Substitutions in a minibinder against an archaeal 4Fe-4S dicluster protein

The target is a 4Fe-4S dicluster domain-containing protein from a Candidatus Bathyarchaeota archaeon, with this sequence: MEEKRFLFLDLDACTGCRSCMAACSLLKEQASGLGKSRLWVPKMDGICLAVPVVCEQCANAPCENVCPTRAITRDTKTGALLVDAQKCIGCKECVWACPFGAITVRKGLAIKCDLCDGDPECAKVCIPKAIQFVSLDDGGFKKKWSSLEKRVKALATIVGGR

Its site combines helices and loops, and faces a helical, 92-residue minibinder that starts as: DLEREHHRLMMRFRRAMRDYEREPTPEVLRRFRRLRRDVRRLRRRLEARQEQMTESDPLEEREELLMMLQHAFHMFLRLRMLIRRMEAAAAQ

Folding the sequences together gives this model.
Amino acid sequence: MEEKRFLFLDLDACTGCRSCMAACSLLKEQASGLGKSRLWVPKMDGICLAVPVVCEQCANAPCENVCPTRAITRDTKTGALLVDAQKCIGCKECVWACPFGAITVRKGLAIKCDLCDGDPECAKVCIPKAIQFVSLDDGGFKKKWSSLEKRVKALATIVGGR
Amino acid sequence: DLEREHHRLMMRFRRAMRDYEREPTPEVLRRFRRLRRDVRRLRRRLEARQEQMTESDPLEEREELLMMLQHAFHMFLRLRMLIRRMEAAAAQ
Repeated sequence: MEEKRFLFLDLDACTGCRSCMAACSLLKEQASGLGKSRLWVPKMDGICLAVPVVCEQCANAPCENVCPTRAITRDTKTGALLVDAQKCIGCKECVWACPFGAITVRKGLAIKCDLCDGDPECAKVCIPKAIQFVSLDDGGFKKKWSSLEKRVKALATIVGGR
Repeated sequence: DLEREHHRLMMRFRRAMRDYEREPTPEVLRRFRRLRRDVRRLRRRLEARQEQMTESDPLEEREELLMMLQHAFHMFLRLRMLIRRMEAAAAQ
């Protein structure tokens, strides 16, 4: 039985180069630049702080729970939450329910990370290994929790408390 | 109880966002300001709860708390951005 894998984000390793955004935009949307990326890297250049944000493929997924047409379902192969374009009505409920801001709606369709069918390009291009595609065992849960706590604190710094 | 408050604020946030997309009125701006205040308060309460948690707490409870906290930050950031945008537009 295959272990499910997830995108682990190591804040301390991230350099803010945004190569992950460029790769995602190119692979998923055939778009040069960063604008069509399904993940993003907010940063505050003055203190060299960058915080990668990606869909966490949540176990009890708010986006799936709020979808009125059941367009968002979990892929049994990868564990990714996928959007069915035939069922999606573009209502944006998932956008507002997502804790990470990891979902957008473009041309009436919800767009989110799908783990690249189990072969995520963002992890492959991340030279410093700030994005890694790893198993979700007991050690993976602890890593995920610790990483999320650090990223939440870092986002508060970028926001500036105001 | 924090879970209930988070859910209630999420529902208010979703309704306000729908109304904003229909028409960004002065009433929507007032609702955004109230929401920003209430979301900031929830965030602080969630942070306080997180400081009390240890590795002995159930993993699912710890994960749920972090997801609520992240969502509160996300709502706050969106509200801040939209309030600034609406205030700038009103100044034109």

On the target, W96, A97, P99 and F100 form a nonpolar patch near the charged K92 and E93. A largely hydrophobic helical stretch from F141 to G160 includes the acidic E149 and leads to R162.

All structures and outcomes here are computed predictions, plausible but untested by experiment. Each candidate is made from the best design so far, the incumbent, and compared with it. Substitutions carry forward only when a candidate becomes the incumbent.

What do E21→D, L66→R and H74→S do together? Predicted binding is reduced. In binder helix 1, D21 loses the salt bridge to target K92. In helix 3, R66 gives up leucine's packing against target W145, L148 and E149, and S74 loses a hydrogen bond to the target's C98 backbone. The pose shifts, and no single substitution can be blamed.

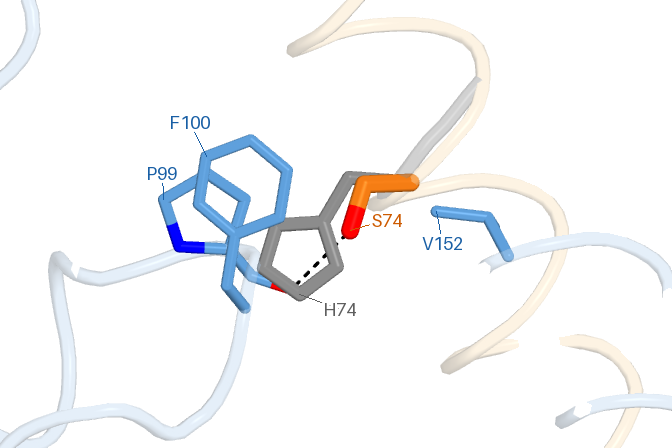
H74→S near target P99, F100 and V152, with the old binder overlaid on the new pose, the old side chain gray, the new one orange and target residues blue. These views use one predicted model apiece and draw its polar contacts as dashes; the text goes by what most predictions agree on, which may be fewer bonds.

How does a candidate with E21→R, L66→V and L77→Y fare? It is far inferior by the score, and cannot be placed reliably on the target. Arginine might repel target K92, valine might fall short of W145, and tyrosine might crowd V159, but these are inferences from the old contacts.

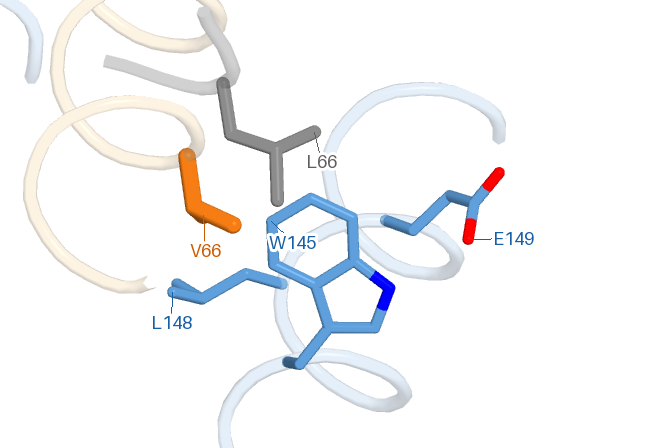
L66→V with target W145, L148 and E149.

What about M10→L, E21→I and H74→Q? Predicted binding is essentially unchanged. L10 loses contact with target A97, I21 cannot form the salt bridge to K92, and Q74 rests against target F100 and G101 without histidine's backbone hydrogen bond. Those polar links appear dispensable, which casts suspicion on L66→R in the first candidate.

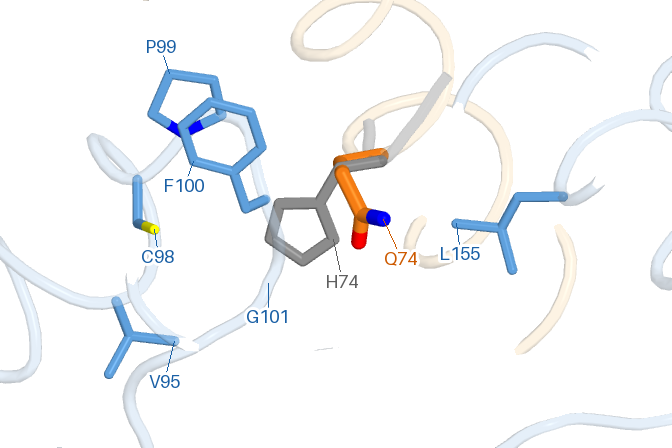
H74→Q with target C98, P99, F100 and G101.

What follows from F13→M, M67→V and H71→S? The predicted effect is strongly negative, and no dependable pose emerges. In the incumbent, F13 meets target W96, M67 lies against target C58, P62, P99 and F100, and H71 hydrogen-bonds to the W96 backbone. Smaller side chains probably leave this patch poorly covered.

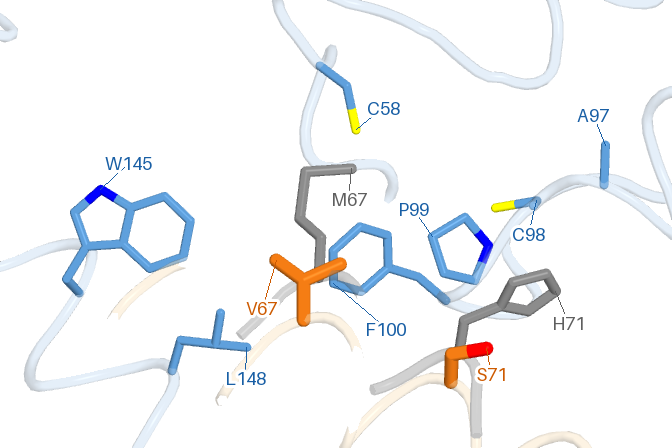
M67→V and H71→S with target C58, A97, P99 and F100.

Does F76→W, in helix 3, make a difference? The candidate is about level by the score. Phenylalanine lies against target V159 and R162, whereas tryptophan finds no lasting partner, suggesting that this contact contributes little.

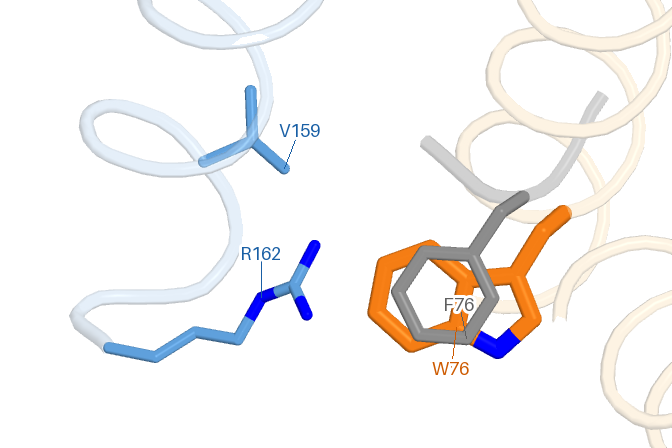
F76→W with target V159 and R162.

What does F13→M do alone? It is predicted to diminish binding, and the binder's placement becomes uncertain. Flexible methionine may be a poor substitute for a flat ring against target W96. The penalty is smaller than when M67→V and H71→S accompany it, so that pair probably adds its own cost.

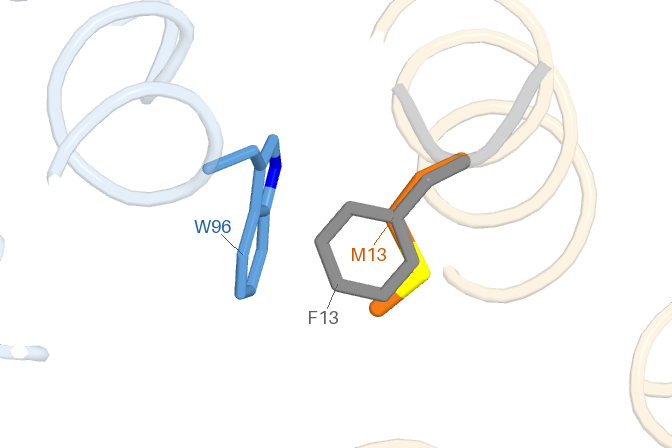
F13→M beside target W96, with the variant overlaid on the earlier pose.

How does Q50→K, in helix 2, compare? Predicted binding is improved, and this candidate becomes the incumbent. Glutamine only grazes target E149, while the positively charged lysine packs against it and forms a salt bridge, a likely source of the gain. Binder R40 and R44 also pick up contacts at the target's C-terminus, though some helix 3 contacts disappear.

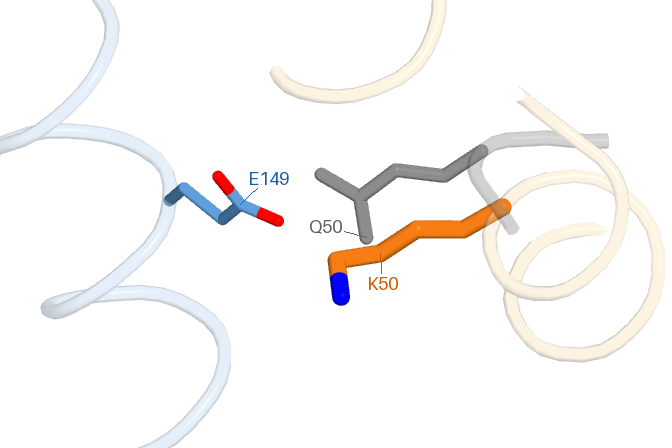
Q50→K with target E149.

What happens with L69→I, in helix 3? The candidate is inferior by the score. Leucine's contact with target V152 vanishes, as do the C-terminal contacts made by binder R40 and R44. Isoleucine branches closer to the backbone and may fit this helical position less well.

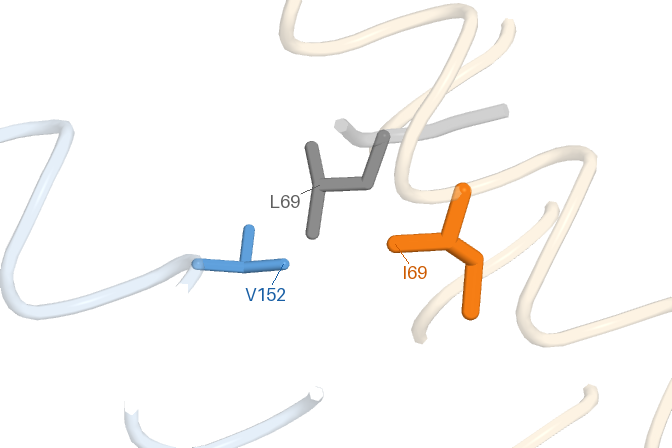
L69→I with target V152.

Does E21→D matter on its own? The predicted effect is neutral. The shorter aspartate keeps the salt bridge to target K92 but stops packing against K92 and W96, so glutamate's extra reach seems unnecessary.

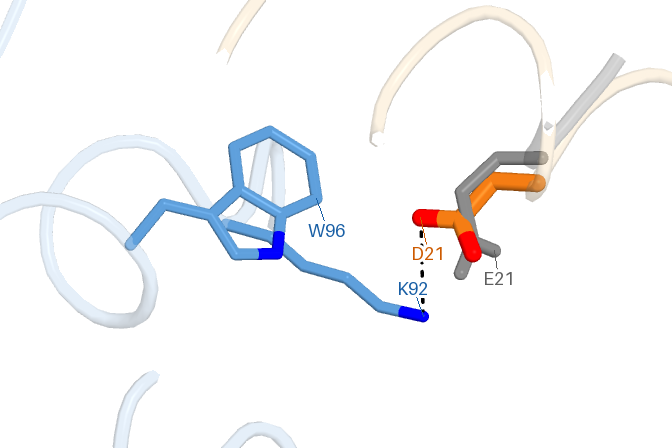
E21→D with target K92 and W96.

What comes of R80→F, late in helix 3? It is predicted to boost binding greatly, giving a new incumbent. By this stage arginine only brushes target I158 and V159, whereas phenylalanine settles against V159 and R162. A ring plausibly suits valine and the nonpolar part of arginine. The pose also shifts, bringing binder M10 and F13 onto target P99, so the benefit may be spread across the interface.

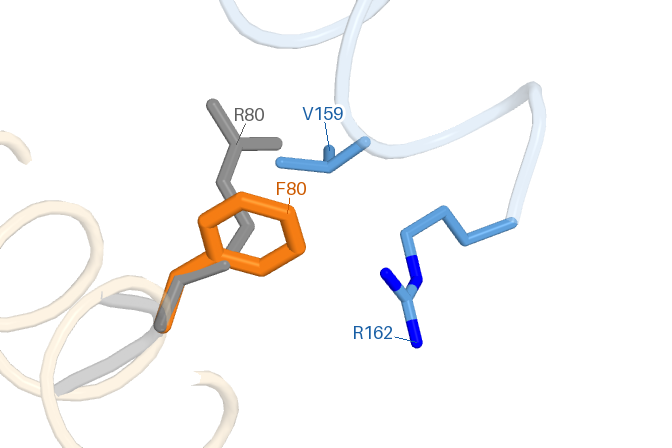
R80→F with target V159 and R162, the old binder overlaid on the new pose.

And R62→Y, early in the same helix? Predicted binding is sharply reduced. Arginine's packing against target F141 gives way to a hydrogen bond from tyrosine to target E149. The binder moves and its M10 and F13 leave target P99, losses that probably outweigh the new bond.

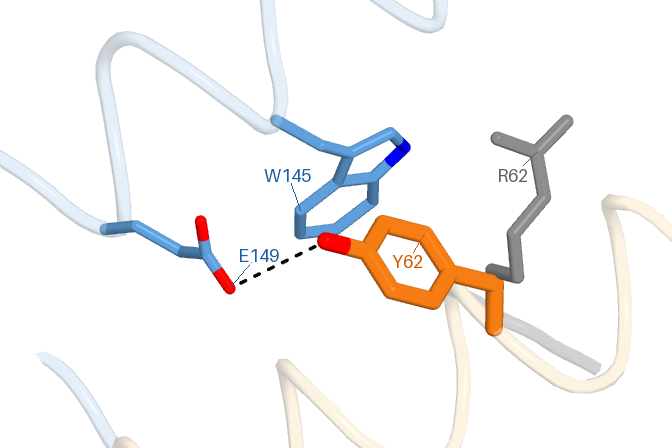
R62→Y with target W145 and E149, the old binder overlaid on the new pose.

What is the combined effect of R14→A, E55→Q and L69→F? Predicted binding stays about the same. In helix 1, A14 keeps target A97 but loses V66, W96 and the E93 salt bridge. Binder loop position 55 still only skims target K142, and F69 trades target L148 for W145. Either arginine's contacts are dispensable or the new aromatic packing offsets their loss.

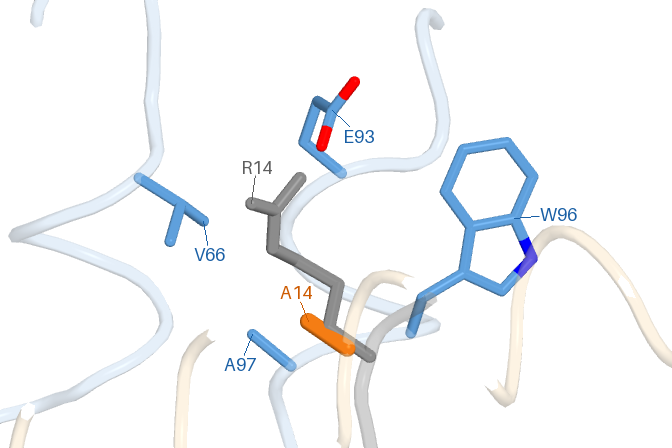
R14→A with target V66, E93, W96 and A97.

Where does R78→Y, in helix 3, leave the design? It is far inferior by the score. Arginine hydrogen-bonds to the target's C98 backbone and lies along F100 and G101, while tyrosine hardly reaches target V95. The pose shifts, and binder M10 and F13 again lose target P99. A long, flexible hydrogen-bond donor seems to suit this loop better than a rigid ring.

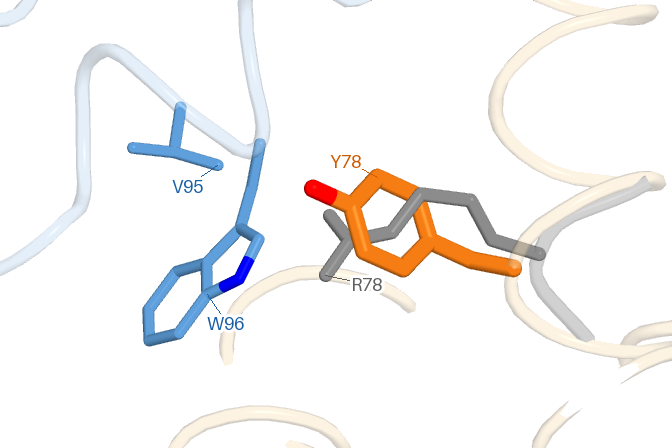
R78→Y with target V95 and W96, the old binder overlaid on the new pose.

What does E63→M change in helix 3? The predicted effect is negligible. Methionine keeps target F141 and adds L136, but binder Q70 and H74 lose target E56 and V53 respectively, perhaps cancelling any benefit.

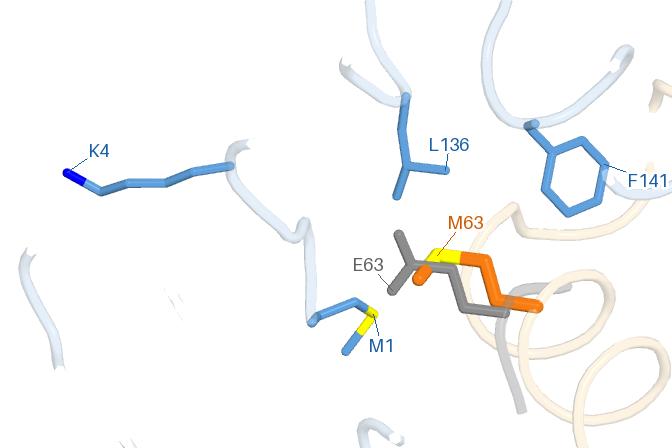
E63→M with target M1, K4, L136 and F141.

How do R18→L, R62→Y and R84→Q perform together? They are predicted to diminish binding severely, leaving no trustworthy pose. In the incumbent, R18 touches target W96, R62 touches target F141, and R84 has no stable partner. R62→Y could account for the drop, given its effect alone, though the others may contribute.

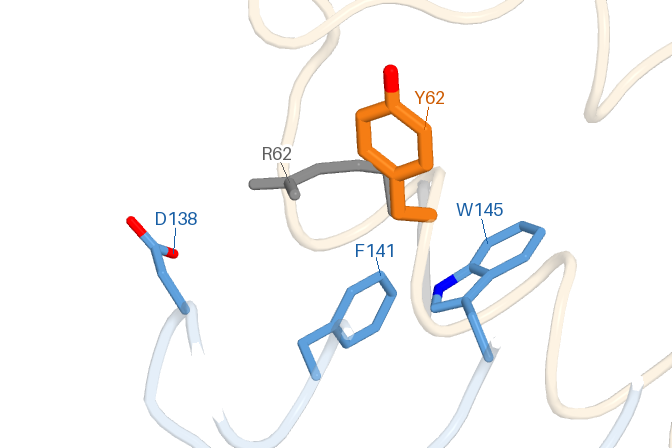
R62→Y with target D138, F141 and W145, the variant overlaid on the earlier pose.

Does E51→I, in helix 2, alter the picture? Predicted binding is roughly unchanged. Isoleucine removes a negative charge near target E149 but makes no persistent contact itself. Easing that repulsion might be expected to help, and the contacts do not settle why it does not.

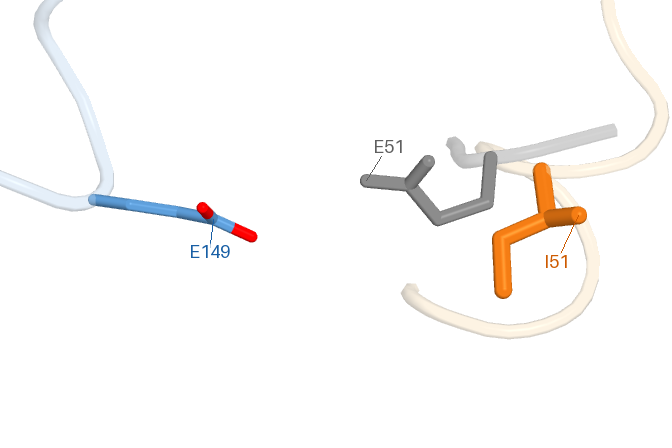
E51→I with target E149.

What results from E64→R, F73→K and F80→R, all in helix 3? The candidate is superior by the score and becomes the incumbent. Position 64 has no regular target contact before or after. K73 keeps target V152, gives up R151 and L155, and forms a salt bridge to E149 as binder K50 loses its own. The restored R80 leaves target V159 and R162 and only brushes A156 and G160. In the shifted pose, binder M67 and Q70 gain target W145. The new charge pair is a plausible cause, but its effect is not isolated.

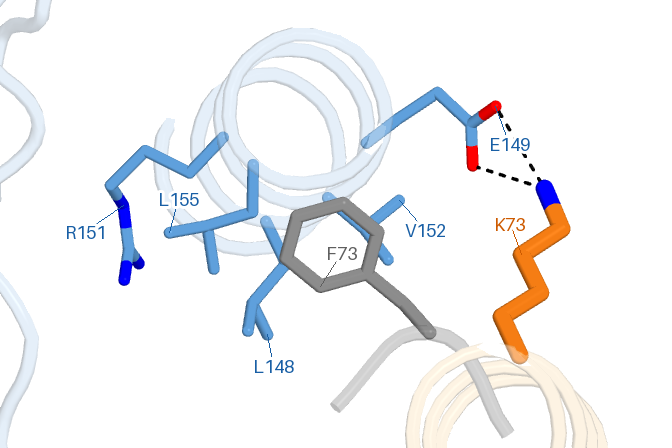
F73→K with target E149, R151, V152 and L155.

What does E63→D bring? The predicted effect is neutral. Glutamate's packing against target F141 is exchanged for a salt bridge from aspartate to target K144, while binder F13 loses target P99, apparently an even trade.

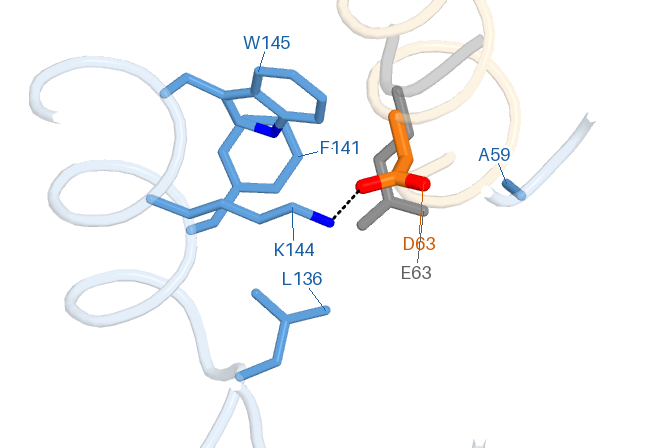
E63→D with target F141, K144 and W145.

Which design is best overall? It carries Q50→K, E64→R and F73→K, with position 80 back to arginine. It is far superior to the start by the score, and its interface is modelled with confidence. Its sequence is: DLEREHHRLMMRFRRAMRDYEREPTPEVLRRFRRLRRDVRRLRRRLEARKEQMTESDPLEERERLLMMLQHAKHMFLRLRMLIRRMEAAAAQ

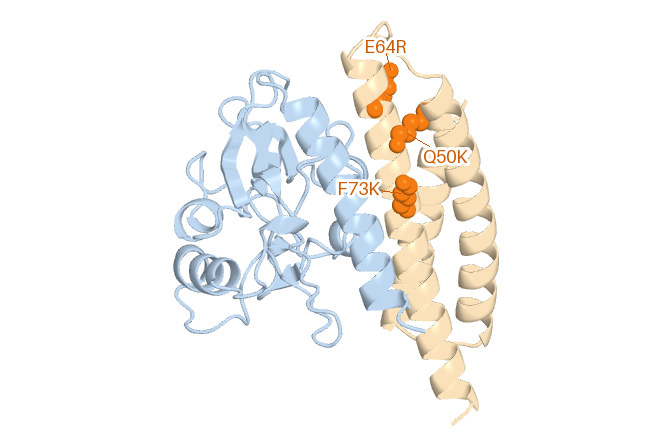
The whole final complex, with the target pale blue, the binder pale orange and side chains that differ from the start as orange spheres.

What does this target want from a binder? The predictions favor nonpolar and aromatic cover over target W96, P99 and F100, supplied by binder M10, F13, M17, M67, H71 and H74. Phenylalanine is preferred to methionine at 13, and arginine to tyrosine at 78, where it reaches the target's C98 backbone. Along the target helix, they favor leucines and long side chains: binder L59, R62, L66 and Q70 around F141 and W145, and binder L77 and M81 around L155 and V159. They also favor a lysine near target E149, from binder position 50 or 73 depending on the pose. Phenylalanine at 80 helps greatly in one setting, yet the best design does without it.

The predictions argue against tyrosine at 62 or 78, methionine at 13 and isoleucine at 69. Replacing binder L66 or shrinking M67 and H71 also looks risky, on the evidence of combined substitutions only. Binder positions 21, 51, 63 and 76 tolerate the single substitutions tried without benefiting, so gaining or losing a contact does not by itself mean that predicted binding will change.